A nanobody against a bacterial Lcl C-terminal domain-containing protein

The starting design was a 115-residue nanobody (VHH), modelled with its three CDR loops and part of its framework against a largely helical face of a bacterial Lcl C-terminal domain-containing protein. Nothing was measured in a laboratory: all structures and outcomes were computed.

Target sequence: MSDKDRFQDSNSGVITDSQNEKEWLPKDSYGDLGKWANLQEGLNYANLMNQVYAGGHSDWRLPSKEEMLQIYDETLVQKDWEGNEIHIASVFLTGCSYYLWTNEKNETGQSLRIDLRSGDMEFIDPGEREHQAVRLIRSKK

Starting design: QVQLQESGGGLVQPGGSLRLSCAASGSAVSDMPLGWYRQPPGKQREWVATIMVYGDTYYADSVKGRFAISRDNAKNTVYLQMNDLKPEDTAVYYCNAFDGEEFSWGQGTQVTVSS

The two are predicted to dock like this:
């Protein structure tokens, strides 16, 4: 299934993943706030977007590792905030970050993030802010 | 820390219009999401509208099509244009700003819609 068939702009302000029955916001927290976010700031952004019923919903959350890997695909091309290639569907809006937090933590309290430029994942200090953002997901009900 | 001051409230008849203003100091209104909330008499504070850093706007269902949030970066001010006002819009209206960690709130301005 091509990215045009699987990921679609629903015209309600969300991106629908028909394969996994998920919806995503079209921007990440950098795209909406104009600043990088550590993990807690990303959680605060989720609270804001739920409060404002973004896309008509209030159940937005950070993705799991598995969910993040569902949108990363090295054959897909989009542009991040500085014009470098990131590997998510082109229906997601440009101008966003390439580091995205997941909801995964290890035993030492580090949090997992993905690099959308390379697909690499790494546990890092959740206080790190530089180039980090969150992209919110929900499960279709 | 941003400081916010609302103005423009008052008494208006049903079907009337008001424009609320929220003047900001200490930070630029272009640098953070800003919103309007209201507290009706005897009820909890409820969300009304939000404008995001790059201009996206969000509205509560009860005000969609009647209210419009906007901002003037040169005046460092956020507005709420309220049209087709109804008695249930009666409330103290607060503006707020989200700095990425917490909200800052204004003091509020009273809007009363009464025949």
């Amino acid at each position: 299934m091509s990215d045009k068939d699987r990921f679609q702009d629903s015209n309600s302000g969300v991106i629908t993943d028909s394969q996994n029955e998920k919806e995503w916001l079209p921007k990440d927290s950098y795209g909406d706030l104009g600043k990088w976010a550590n993990l807690q700031e990303g959680l605060n952004y989720a609270n804001l977007m739920n409060q404002v019923y973004a896309g008509g919903h209030s159940d937005w959350r950070l993705p799991s590792k598995e969910e993040m890997l569902q949108i990363y695909d090295e054959t897909l091309v989009q542009k991040d905030w500085e014009g470098n290639e990131i590997h998510i569907a082109s229906v997601f809006l440009t101008g966003c970050s390439y580091y995205l937090w997941t909801n995964e933590k290890n035993e030492t309290g580090q949090s997992l993030r993905i690099d959308l430029r390379s697909g690499d994942m790494e546990f890092i200090d959740p206080g790190e802010r530089e180039h980090q953002a969150v992209r919110l997901i929900r499960s279709k009900k | 820390q941003v400081q916010l001051q609302e103005s423009g409230g008052g008494l208006v008849q049903p079907g009337g219009s008001l424009r609320l203003s929220c003047a900001a100091s200490g930070s630029a209104v272009s640098d953070m999401p800003l919103g309007w909330y209201r507290q009706p008499p005897g009820k909890q504070r409820e969300w009304v509208a939000t404008i995001m850093v790059y201009g996206d706007t969000y509205y509560a269902d009860s005000v969609k099509g009647r209210f419009a949030i906007s901002r003037d970066n040169a005046k460092n001010t956020v507005y709420l244009q309220m049209n087709d006002l109804k008695p249930e819009d009666t409330a103290v209206y607060y503006c707020n700003a989200f700095d990425g960690e917490e909200f800052s709130w204004g003091q509020g301005t009273q809007v009363t819609v009464s025949s």

Numbering is sequential along each chain and follows no antibody scheme. Binder P33 (CDR1), M52 (CDR2), F98 and F103 (both CDR3) gathered around target L48. Binder W47, T50 and Y58 covered target V52, and framework Y37 hydrogen-bonded to target Q51. Binder V53 and Y54 lay along target residues 31 to 34, while the CDR3 backbone formed hydrogen bonds with target K35 and N44. Each round altered the best design so far, called the baseline, and was compared with it.

In round 1, under M52->H, predicted affinity fell sharply. The methionine had rested against target D32, L48 and M49, and the variant could not be placed reliably. A rigid, polar imidazole may be a poor substitute for a flexible chain on this mostly hydrophobic patch.

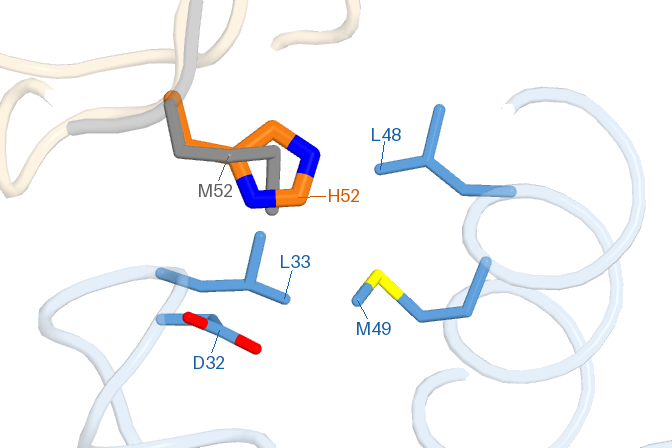
Binder M52->H overlaid on the earlier pose, with the old side chain gray, the new one orange, and target D32, L33, L48 and M49 blue. Each close-up shows one of several predicted models, with close polar atoms joined by dashes; only those that persist from model to model count as bonds in the text.

In round 2, P33->V/E101->F shifted modelled binding favorably. Binder V33 kept the proline's contact with target L48 but not with L33. Binder E101 had placed a negative charge near target E41, whereas F101 packed against that residue, and binder D31 gained a salt bridge to target K35. Relief of repulsion is a plausible cause, although neither change was tested alone. Both entered the baseline.

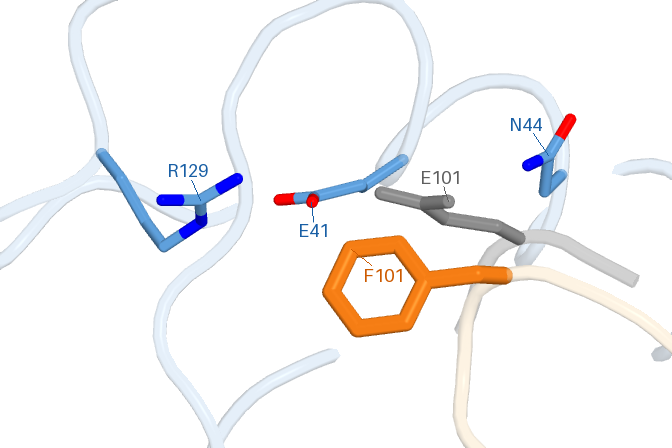
Binder E101->F beside target E41, N44 and R129.

In round 3, with D56->N, binding was expected to be poorer. This CDR2 aspartate had formed a salt bridge with target K27 while lying near the like-charged target D32. Asparagine held no stable contact, suggesting that the charge had done more good than harm.

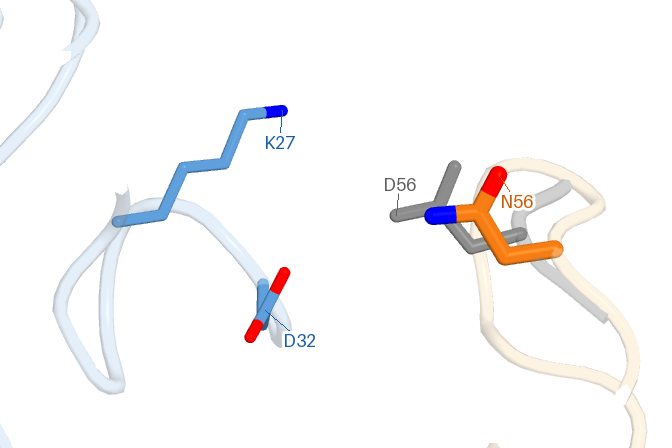
Binder D56->N beside target K27 and D32.

Round 4 combined D56->E/F103->W, and the predicted direction of binding was upward. Binder E56 stayed near target D32 without the bridge to target K27. Binder F103 had by then lost steady contact, and the larger tryptophan reached target L48. Renewed hydrophobic packing may explain the gain, but the two effects were not separated. Both changes were carried forward.

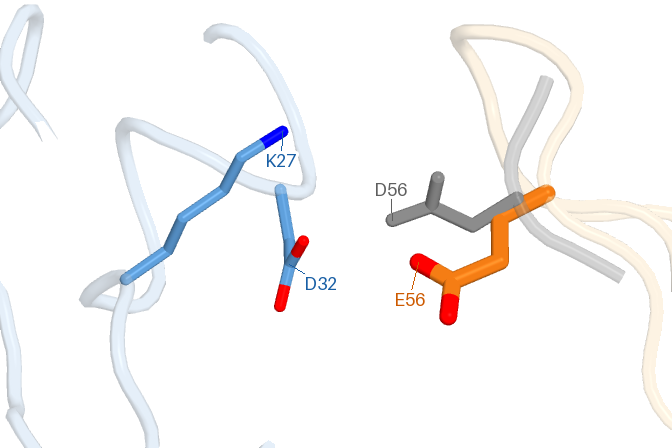
Binder D56->E beside target K27 and D32.

In round 5, the computed consequence of V53->A/F98->L was a large loss in binding. In CDR2, alanine gave up the valine's packing on target L33 and only grazed target D32. Binder L98 touched target L48 but no longer N44. The nanobody shifted, and its D31 lost the bridge to target K35. Either smaller side chain could have loosened the fit.

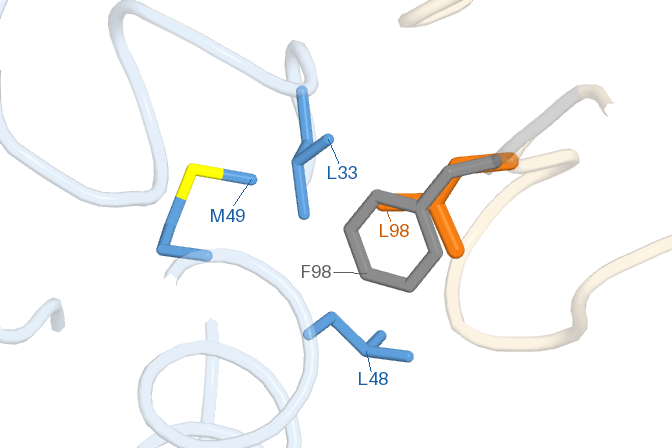
Binder F98->L near target L33, L48 and M49, with the old binder overlaid on the new pose.

In round 6, V33->Y/F98->H was detrimental to predicted binding. Binder Y33 hydrogen-bonded to target D32 and spread over target L33, L48, M49 and V52, while binder H98 retained target L48 but lost N44. The pose moved, again breaking the bridge to target K35. The tyrosine's broader reach may have come at the cost of displacing its neighbors.

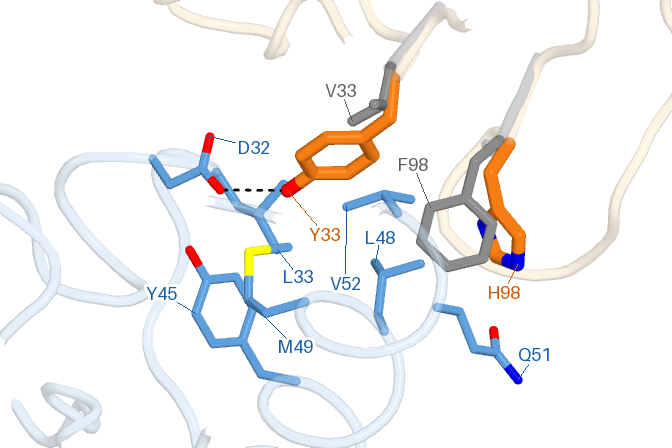
Binder V33->Y/F98->H near target D32, L33, L48, M49 and V52, with the old binder overlaid on the new pose.

In round 7, under D31->N/F98->V, modelled affinity dropped steeply. In CDR1, neutral N31 lost the aspartate's salt bridge, backbone hydrogen bond and packing with target K35. Binder V98 reached target L48 but not N44, and the nanobody settled differently. The lost charge, the lost ring or both could have been responsible.

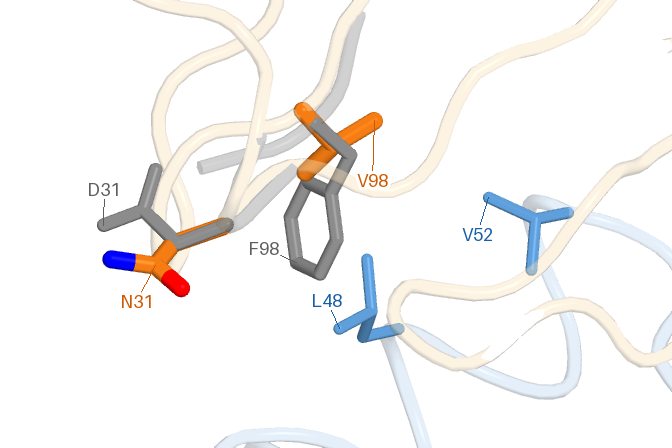
Binder D31->N/F98->V near target L48 and V52, with the old binder overlaid on the new pose.

In round 8, placing G100->D in the baseline shifted predicted binding favorably. The CDR3 glycine had only brushed target E41 and N44. Aspartate formed a salt bridge with target R129, despite lying near target E41, and neighboring binder F101 gained packing on target L33 and W36. These gains apparently outweighed the loss of polar bonds from binder D31 and D99 to target K35. The change was kept.

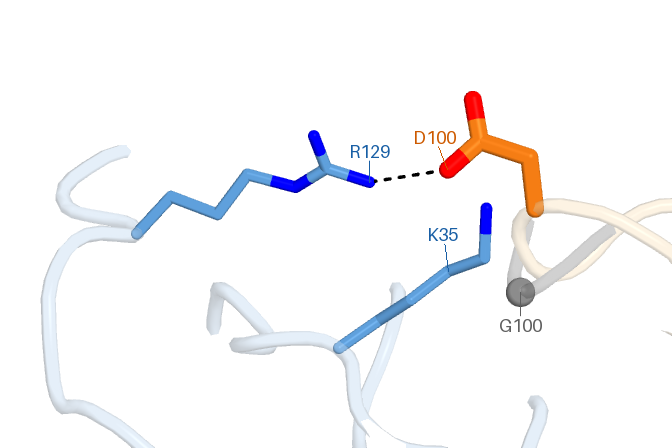
Binder G100->D beside target K35 and R129.

In round 9, with F98->N/F101->L, binding was expected to be much poorer. Binder F101 had been nestled among target L33, K35, W36, A37 and E41, but in the altered pose leucine lay against target N44, N47 and L48. Binder N98 kept contact with target L48 and hydrogen-bonded to target Q51, which seemingly could not compensate for removing two aromatic rings.

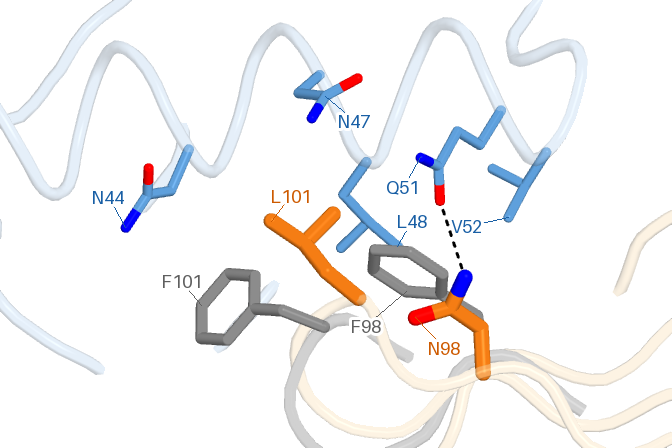
Binder F98->N/F101->L near target N44, N47, L48, Q51 and V52, with the old binder overlaid on the new pose.

Round 10 paired Y58->W/F101->S, and computed binding moved downward. In CDR2, W58 added target M49 to the tyrosine's contacts with target V52 and A54. Binder S101 hydrogen-bonded to target N44 but vacated the ring's site, and binder D100 switched its salt bridge from target R129 to K35. Lost ring packing is a likely cause, leaving the tryptophan's own effect unknown.

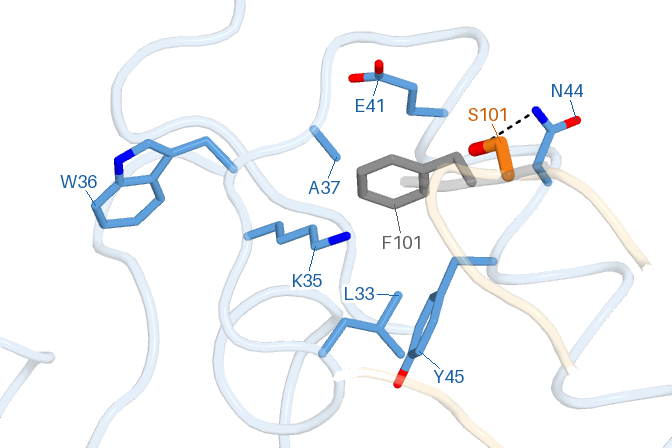
Binder F101->S beside target L33, K35, W36, A37, E41, N44 and Y45.

In round 11, V53->F/Y58->D brought a large predicted loss in complex formation. Binder F53 kept target L33 and added G34, whereas binder D58 gave up target V52 and A54 and scarcely reached target Y53. Replacing an aromatic cover on a nonpolar surface with a charge was probably costly, though the bulkier F53 may have contributed.

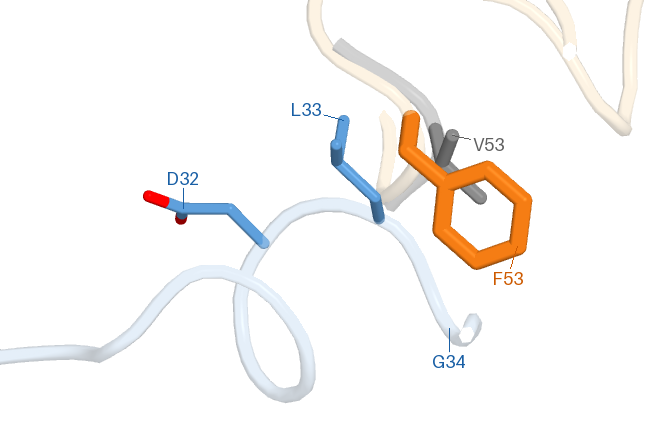
Binder V53->F beside target D32, L33 and G34.

In round 12, M52->Y was detrimental to modelled binding. Tyrosine retained target D32 and M49 but missed L48, and binder Y58 came away from target V52. New contacts, including a salt bridge from binder E56 to target K27, did not offset this. Together with the histidine result, this suggested that the site accommodated a flexible chain better than a polar ring.

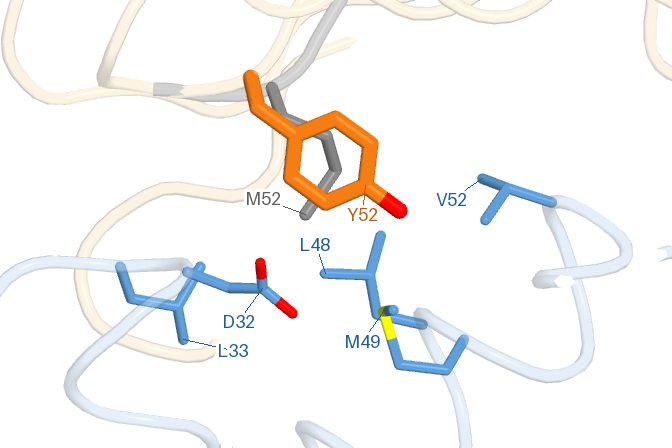
Binder M52->Y beside target D32, L33, L48, M49 and V52.

In round 13, under F101->H, predicted affinity declined. Histidine packed against target A37 and E41 and hydrogen-bonded to the backbone of target W36, but lost target L33 and K35. The smaller, more polar ring appeared to replace phenylalanine only in part.

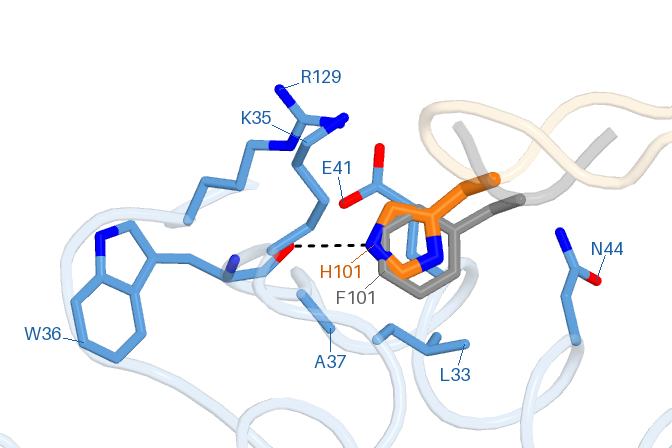
Binder F101->H beside target L33, K35, W36, A37, E41, N44 and R129.

In round 14, T50->G/F101->R shifted computed binding very unfavorably. Binder T50 in CDR2 had packed against target V52, and glycine removed that side chain, while arginine put a positive charge in place of a ring next to target K35. No dependable pose emerged, so contacts could not show which mattered more.

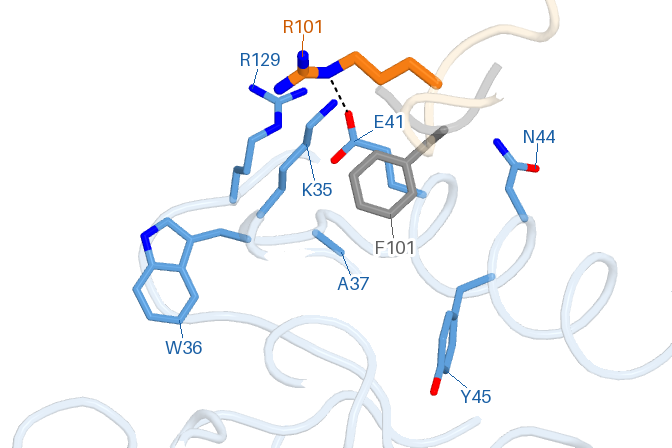
Binder F101->R with target K35, W36, A37, E41, N44, Y45 and R129.

In round 15, with F101->L alone, binding was expected to be much poorer. Leucine merely skimmed target E41, and binder D100 lost its bridge to target R129. Hydrophobicity alone therefore seemed insufficient, and the flat phenyl ring may also have helped to position the loop.

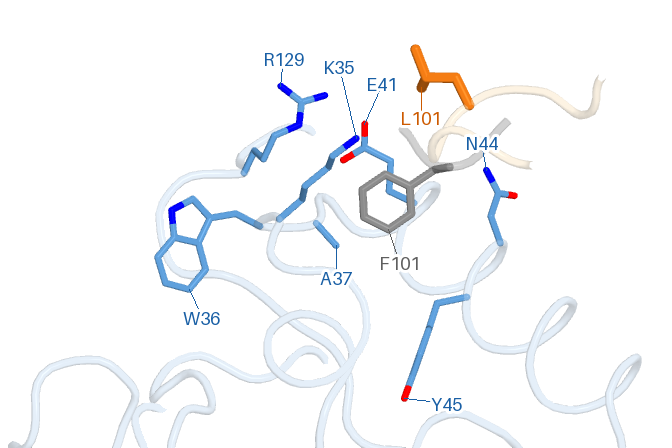
Binder F101->L beside target K35, W36, A37, E41, N44, Y45 and R129.

The best design overall was the baseline established in round 8, carrying P33->V/D56->E/G100->D/E101->F/F103->W. Its predicted binding was far better than that of the starting design, and its interface was modelled with confidence.

Final design: QVQLQESGGGLVQPGGSLRLSCAASGSAVSDMVLGWYRQPPGKQREWVATIMVYGETYYADSVKGRFAISRDNAKNTVYLQMNDLKPEDTAVYYCNAFDDFEWSWGQGTQVTVSS

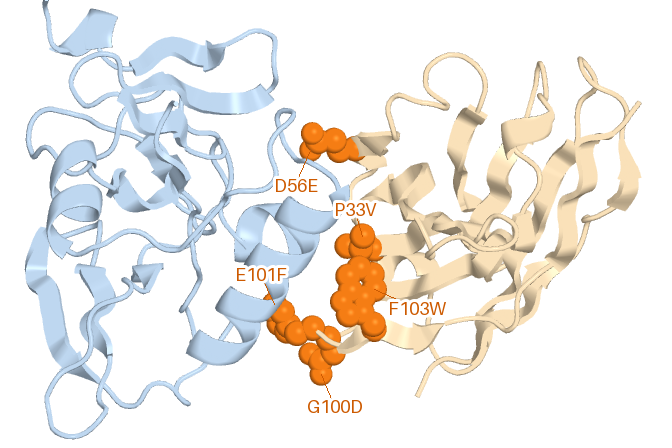
The whole final complex, with the target pale blue, the binder pale orange and side chains that differ from the start as orange spheres.

Overall, the predictions favored a binder that covered target L48 and V52 with largely nonpolar side chains. Binder V33, M52, F98 and W103 surrounded the former, binder W47, T50 and Y58 covered the latter, and framework Y37 hydrogen-bonded to target Q51. In CDR3, they favored phenylalanine at 101, against target L33, K35 to A37 and E41, beside an aspartate at 100 paired with target R129. An acidic residue appeared preferable at binder position 56, although E56, like V33 and W103, was supported only as part of a pair.

The predictions disfavored histidine or tyrosine at binder position 52, asparagine at 56, and histidine or leucine at 101. Every replacement of binder F98 came with a shifted pose and weaker predicted binding, though always alongside a second change. Keeping that ring and an aromatic residue at binder position 58 was thus the safer course, as was avoiding the exchange of aromatic packing for a new hydrogen bond.